A binder for this peroxidase must recognize a chemically mixed surface, where aromatic and aliphatic side chains lie among charged ones across helices and loops. Covering such a site means displacing water from nonpolar patches while finding partners for the polar groups buried alongside them.

Target sequence: MPHIKTVELDEAAGELKDIYSKVVGERGKLSNILKIHSLLPKTMITHLDFYTSIMFNKAGIRRADAELVAILVSAANKCDYGVNHHSEALHFYWKDEEKVKQVARDFRKIDLTEKQNAMLEFAEKLTLYPGKMKEDDVVSLRENGFSDEEILSITLVTNYFNFVNRVANSLGVDFSEEEMKGYKY

Starting minibinder, 91 residues: SDFDDVVDLDNPKDRKKLRKLLKQLKKFLKKNGHDKDAKTAEKMMKALDDGKSEKFFDNLEDVVIDLLDDADFLKLLRKGNPKLFNNLFGF

All structures and outcomes here come from computational prediction, and none has been confirmed by experiment. Each design is made from the running best, initially the starting minibinder. Residues belong to the binder unless marked as the target's.

The first design substitutes E to Y at position 61, R to D at 78 and N to S at 87. E61, in helix 3, forms a salt bridge with target R62 and hydrogen-bonds to the backbone of target R63. R78 bonds to the backbone of target G25, and N87 rests on target F92. Computed binding goes down sharply. No reliable pose emerges, so the lost polar contacts are only a plausible cause.

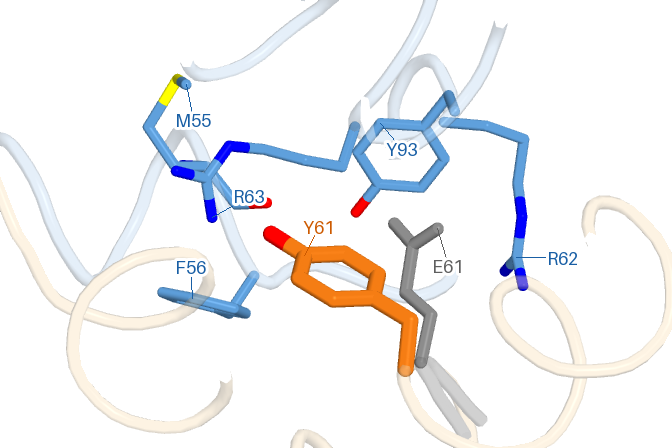
E to Y at position 61, overlaid on the earlier pose, with the old side chain gray, the new orange and target residues including R62 and R63 blue. Each close-up shows one of several predicted models, with close polar atoms joined by dashes; a bond that most other predictions lack is treated as absent in the text.

Next come D to N at position 8, F to W at 57, E to R at 61 and R to W at 78. D8 grazes target K95, F57 lies against target F92 and Y93, and E61 and R78 bond as before. This design is far inferior by the score. Its placement is uncertain, but an arginine facing target R62 would be expected to repel it.

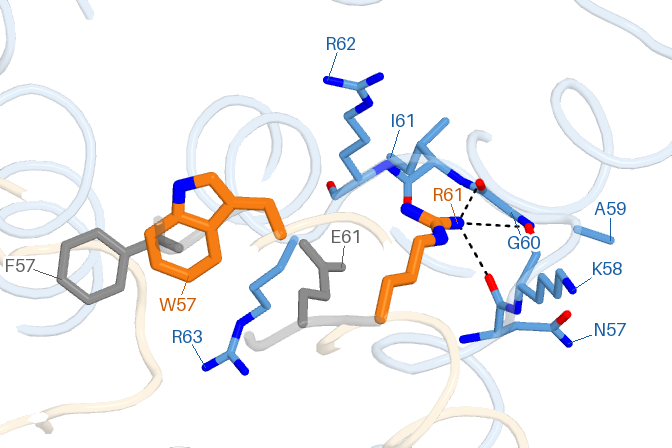
E to R at position 61 and F to W at 57, with target R62 and R63.

The third design combines L to I at position 68, N to D at 86 and L to V at 88. L68 touches target T52 and F56, N86 brushes target R27, and the backbone of L88 bonds to target R63. Computed binding goes up greatly, making this the running best. I68 and V88 preserve those contacts, D86 reaches target G182, and F3, L60 and I65 gain packing. The beta-branched residues may seat the binder better, though no substitution can be credited alone.

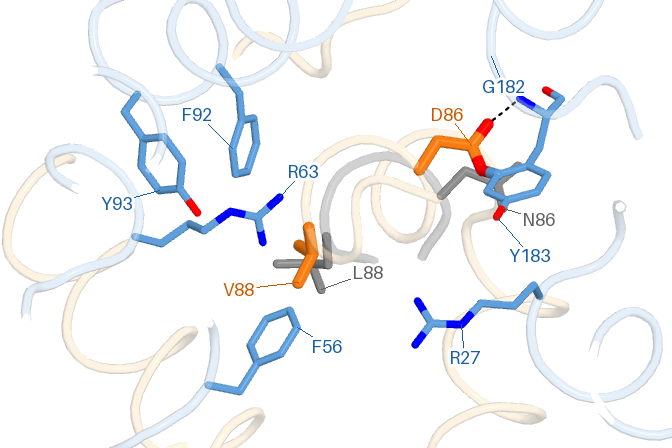
L to V at position 88 and N to D at 86, with target R27, R63 and G182.

S to G at position 1, D to V at 58 and D to Q at 86 follow. S1 hydrogen-bonds to target E97, D58 pairs with target R62, and D86 touches target G182. The result is inferior by the score. V58 meets target Y93 and Q86 meets target K29, which probably fails to repay the lost hydrogen bond and salt bridge.

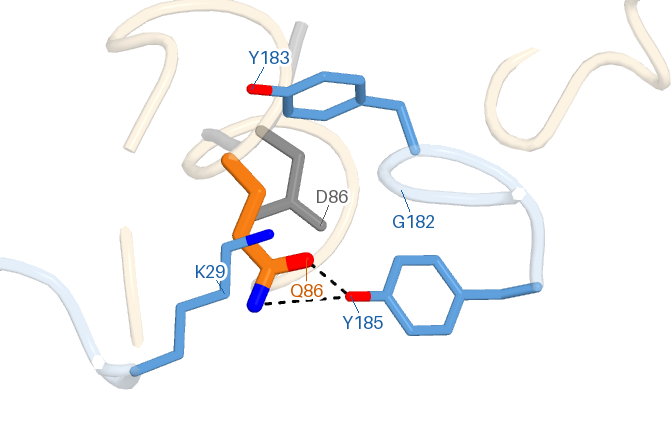
D to Q at position 86, with target K29 and G182.

Another design carries V to I at position 6, E to P at 61, F to A at 85 and F to M at 89. Besides the E61 salt bridge, this involves the packing of V6 on target E88, H91 and F92, of F85 on target R27, and of F89 on target F56. Computed binding goes down steeply, leaving no dependable pose. Proline removes the charge and may also distort helix 3.

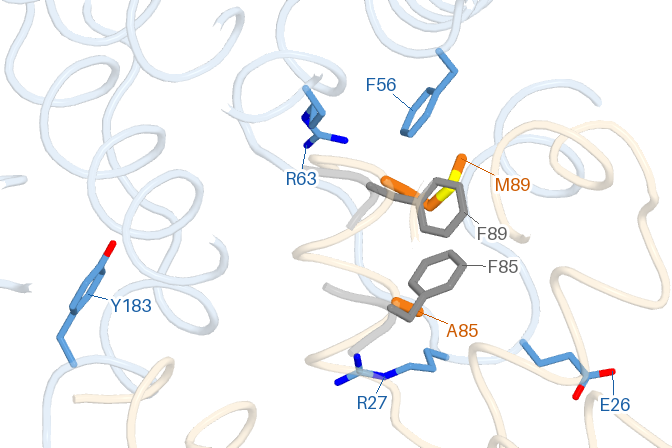
F to M at position 89 and F to A at 85, with target R27 and F56.

The sixth design makes L to M at position 74, F to Y at 85, G to N at 90 and F to L at 91. L74 and F85 touch target E26 and R27 respectively, G90 bonds to target H85, and F91 occupies a pocket of target I33, L34, L48 and Y51. By the score, it is inferior. Y85, N90 and L91 all add hydrogen bonds, but M74 loses contact and S1 and D2 release target E97. The new bonds may not cover the cost of burying polar groups.

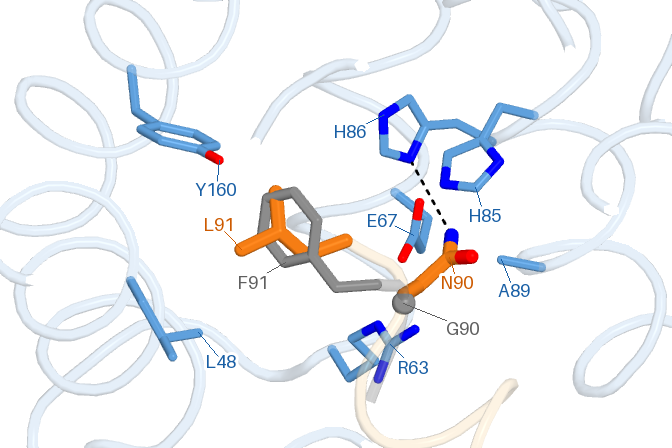
F to L at position 91 and G to N at 90, with target L48, H85 and H86.

D to S at position 5 and E to R at 61 accompany the reversion V to L at 88. D5 lies near target E88, E61 pairs with target R62, and V88 bonds to target R63. Computed binding goes down a long way. S5 gains a hydrogen bond to target E88, but R61 only skims the surface and D62 also loses its bridge to target R62. Charge reversal seems to disrupt the neighboring contacts too.

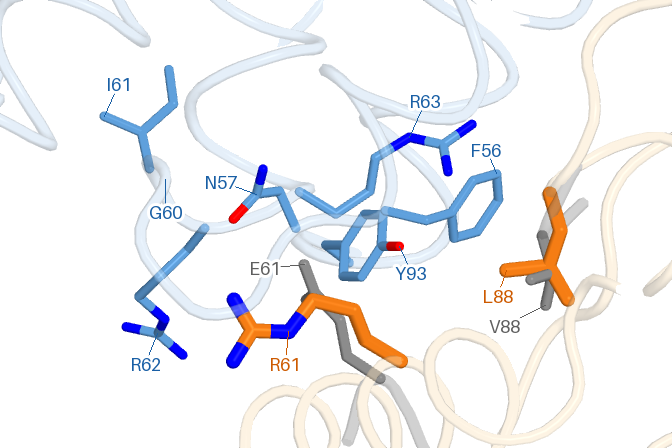
E to R at position 61 and V to L at 88, with target R62 and R63.

The eighth design pairs F to L at position 57 with F to M at 89. F57 contacts target F92 and Y93, while F89 touches target F56 and bonds through its backbone to target Y51. It is superior by the score and becomes the running best. L57 keeps both partners, and M89 keeps only the backbone bond, so the contacts do not explain the gain.

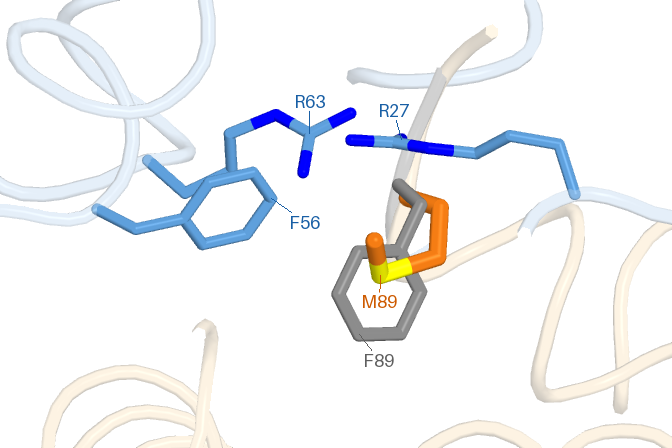
F to M at position 89, with target R27, F56 and R63.

K to R at position 83 comes with F to M at 91. K83 has no stable partner, and F91 sits against target I33, L48 and Y51. Computed binding is essentially unchanged, and the running best stands. In a shifted pose, R83 grazes target K184 and M91 exchanges target I33 for L34, suggesting that the pocket accepts a flexible nonpolar chain.

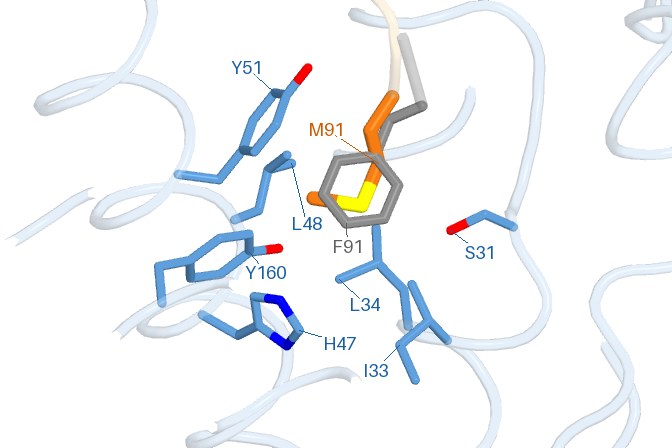
F to M at position 91, with target I33, L34, L48 and Y51.

The tenth design has F to M at position 3, L to E at 57, D to E at 58 and D to W at 62. F3 nestles among target S87, E88, H91, E97 and V100, L57 touches target F92 and Y93, and both aspartates pair with target R62. Computed binding goes down. E57 bridges to target K95, but M3 packs less widely and neither E58 nor W62 keeps its salt bridge, probably the greater loss.

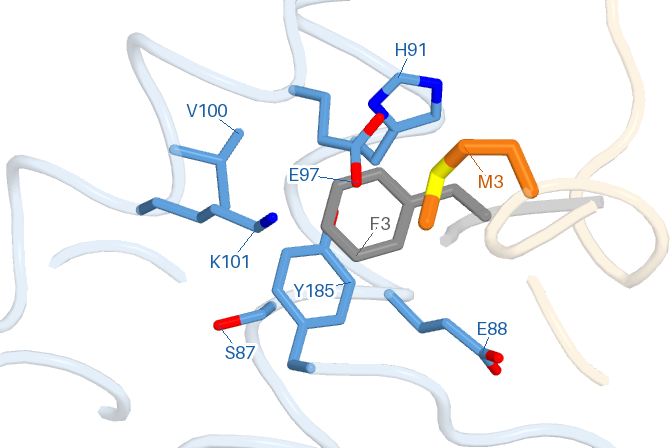
F to M at position 3, with target H91, V100 and Y185.

L to V at position 57, D to K at 58 and F to Y at 91 alter residues facing target F92 and Y93, target R62 and the pocket, respectively. The design proves inferior by the score. Y91 hydrogen-bonds to target H86 and reaches target Y160, F161 and V164. However, K58 puts a positive charge beside target R62, a likely penalty.

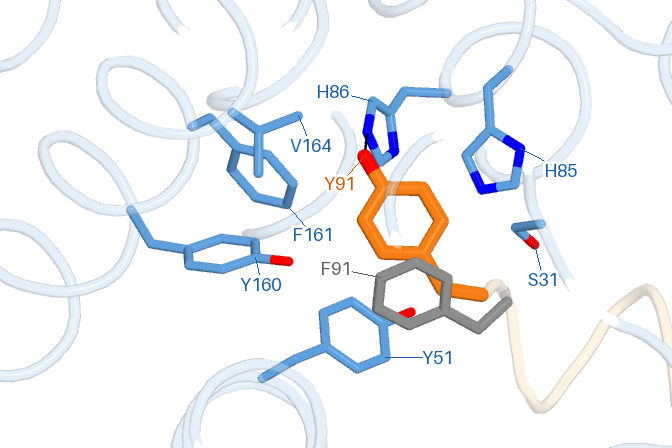
F to Y at position 91, with target H86, Y160 and F161.

F to Y at position 91 returns with F to L at 3 and L to F at 57, replacing the pocket residue and those lying on target H91 and F92. Computed binding goes down. The pose shifts, Y91 repeats its contacts, F57 trades target Y93 for K95, and L3 disengages. Lost packing at position 3 may be responsible, although tyrosine could carry its own cost.

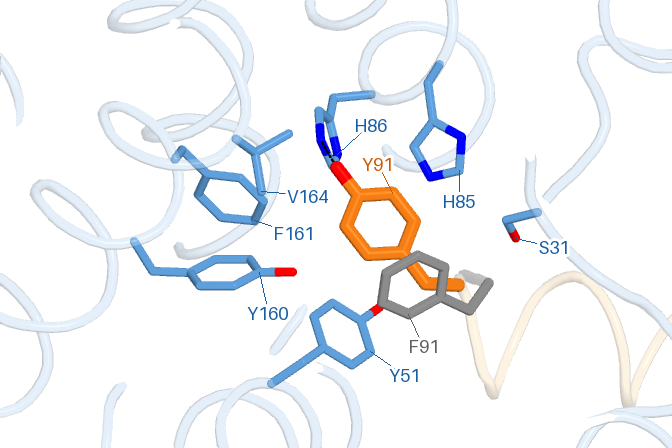
F to Y at position 91, with target Y51, H85 and H86.

The next substitutions are F to D at position 3 and R to E at 78. F3 covers the patch around target H91, and R78 runs along target G25 to G28. The score is about level, and neither is carried forward. D3 faces a like charge in target E88, while E78 and D86 form salt bridges with target R27. A loss and a gain may be cancelling.

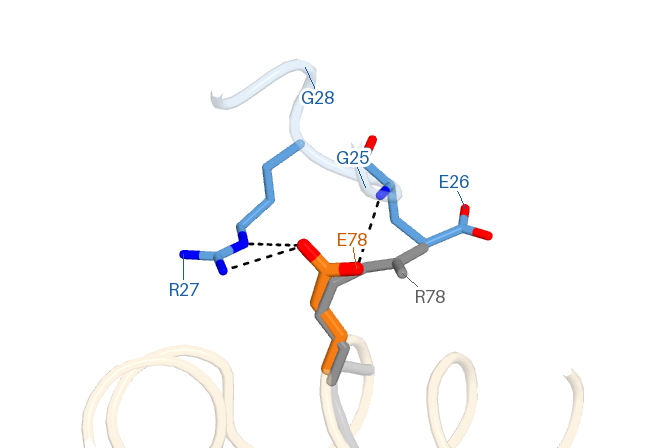
R to E at position 78, with target G25, E26, R27 and G28.

Another design joins D to N at position 2, F to I at 3, E to K at 61 and M to Y at 89. D2 pairs with target K101 and E61 with target R62, while F3 covers its patch and M89 bonds to target Y51. It is far inferior by the score and cannot be placed reliably. Losing E61 is again the leading suspect.

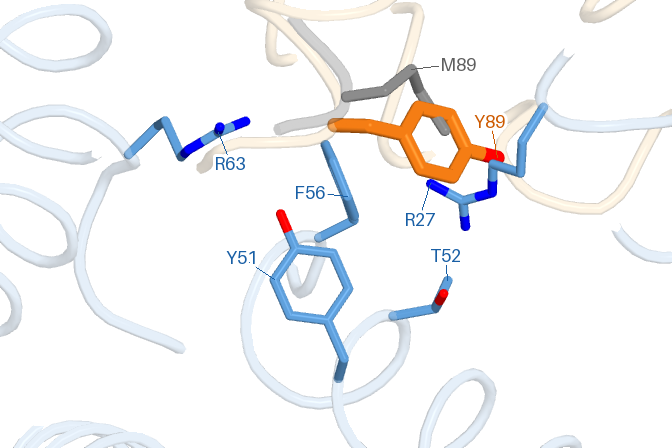
M to Y at position 89, overlaid on the earlier pose, with target Y51 and F56.

The fifteenth design brings D to S at position 8, D to E at 49, S to E at 53 and F to M at 91. Of the old residues, only F91, in its pocket, holds the target steadily. Computed binding goes up, and all four substitutions enter the running best. E53 forms a salt bridge with target K95, and M91 lines the pocket while its backbone bonds to target R27. Since M91 appeared earlier without a net gain, the new bridge is a plausible but unproven cause.

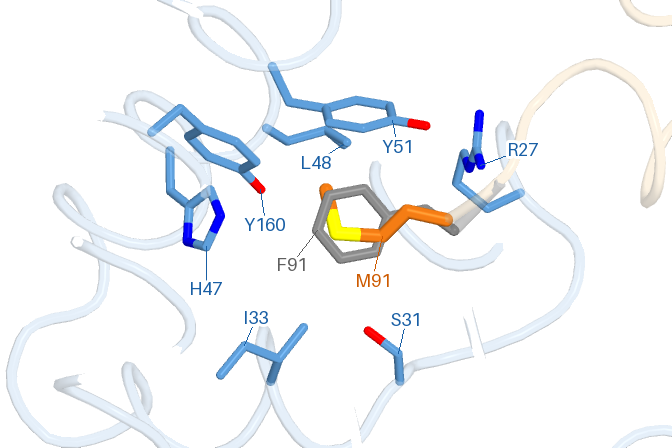
F to M at position 91, with target R27, L48 and Y51.

F to Q at position 3 is then combined with I to F at 65. F3 contacts target S87, H91, E97 and V100, and I65 lies along target F56, N57 and K58. The pair is inferior by the score. F65 extends to target R63, but Q3 makes scant contact and S1 and D2 lose their bonds, suggesting a loosened N-terminus.

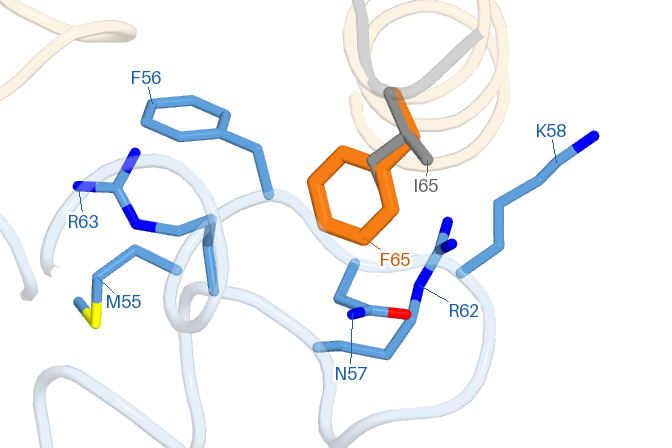
I to F at position 65, with target F56, N57, K58 and R63.

A further design makes S to E at position 1, F to L at 3, L to F at 60 and L to R at 84. S1 bonds to target E97 beside the F3 patch, while L84 and, faintly, L60 touch target F92. Computed binding goes down markedly. R84 still meets target F92, but E1, L3 and F60 have no lasting contacts. Losing the ring and placing an acid near target E97 may together dislodge the N-terminus.

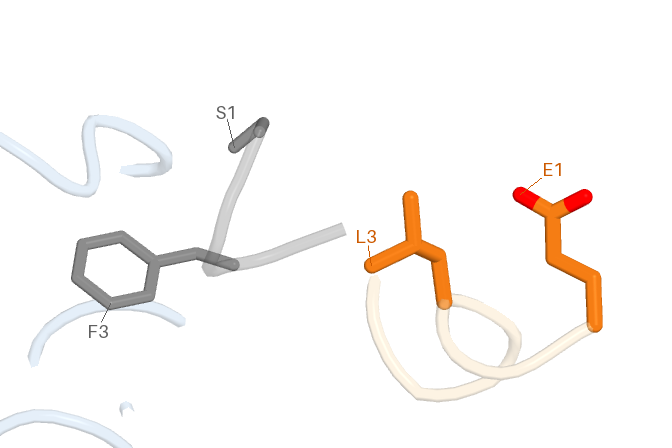
F to L at position 3 and S to E at 1, with the old binder overlaid on the new pose.

The fifteenth design is the best overall, far superior to the start by the score. It carries S8, E49, E53, L57, I68, D86, V88, M89 and M91, and its interface is predicted with confidence.

Final sequence: SDFDDVVSLDNPKDRKKLRKLLKQLKKFLKKNGHDKDAKTAEKMMKALEDGKEEKFLDNLEDVVIDLIDDADFLKLLRKGNPKLFDNVMGM

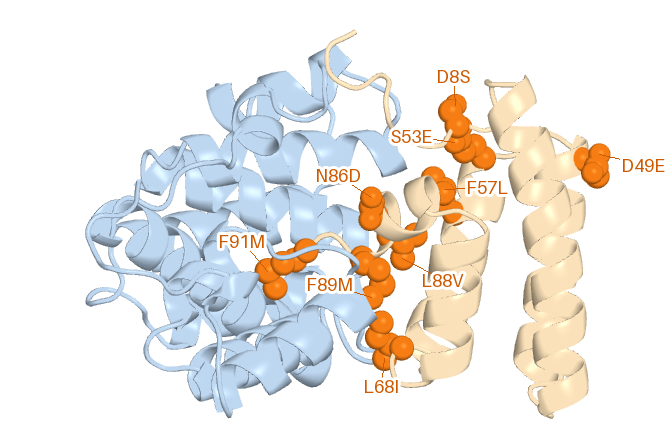
The final complex, with the target pale blue, the binder pale orange and side chains that differ from the start as orange spheres.

The predictions favor an acidic face on helix 3, with D58, E61 and D62 around target R62 and E53 beside target K95. They pair it with aliphatic packing: V6, L57, L84 and V88 on target F92, and V64, I65 and I68 on target F56. At the ends, they favor phenylalanine at position 3 against target H91 and V100, supported by the polar bonds of S1 and D2, and methionine or phenylalanine at 91 against target L48 and Y51.

The clearest change to avoid is replacing E61, which always accompanies a large drop in computed binding. Replacing D58 or F3, or putting leucine or tyrosine at 91, also looks unfavorable. Because the substitutions come in groups, each of these preferences remains an inference.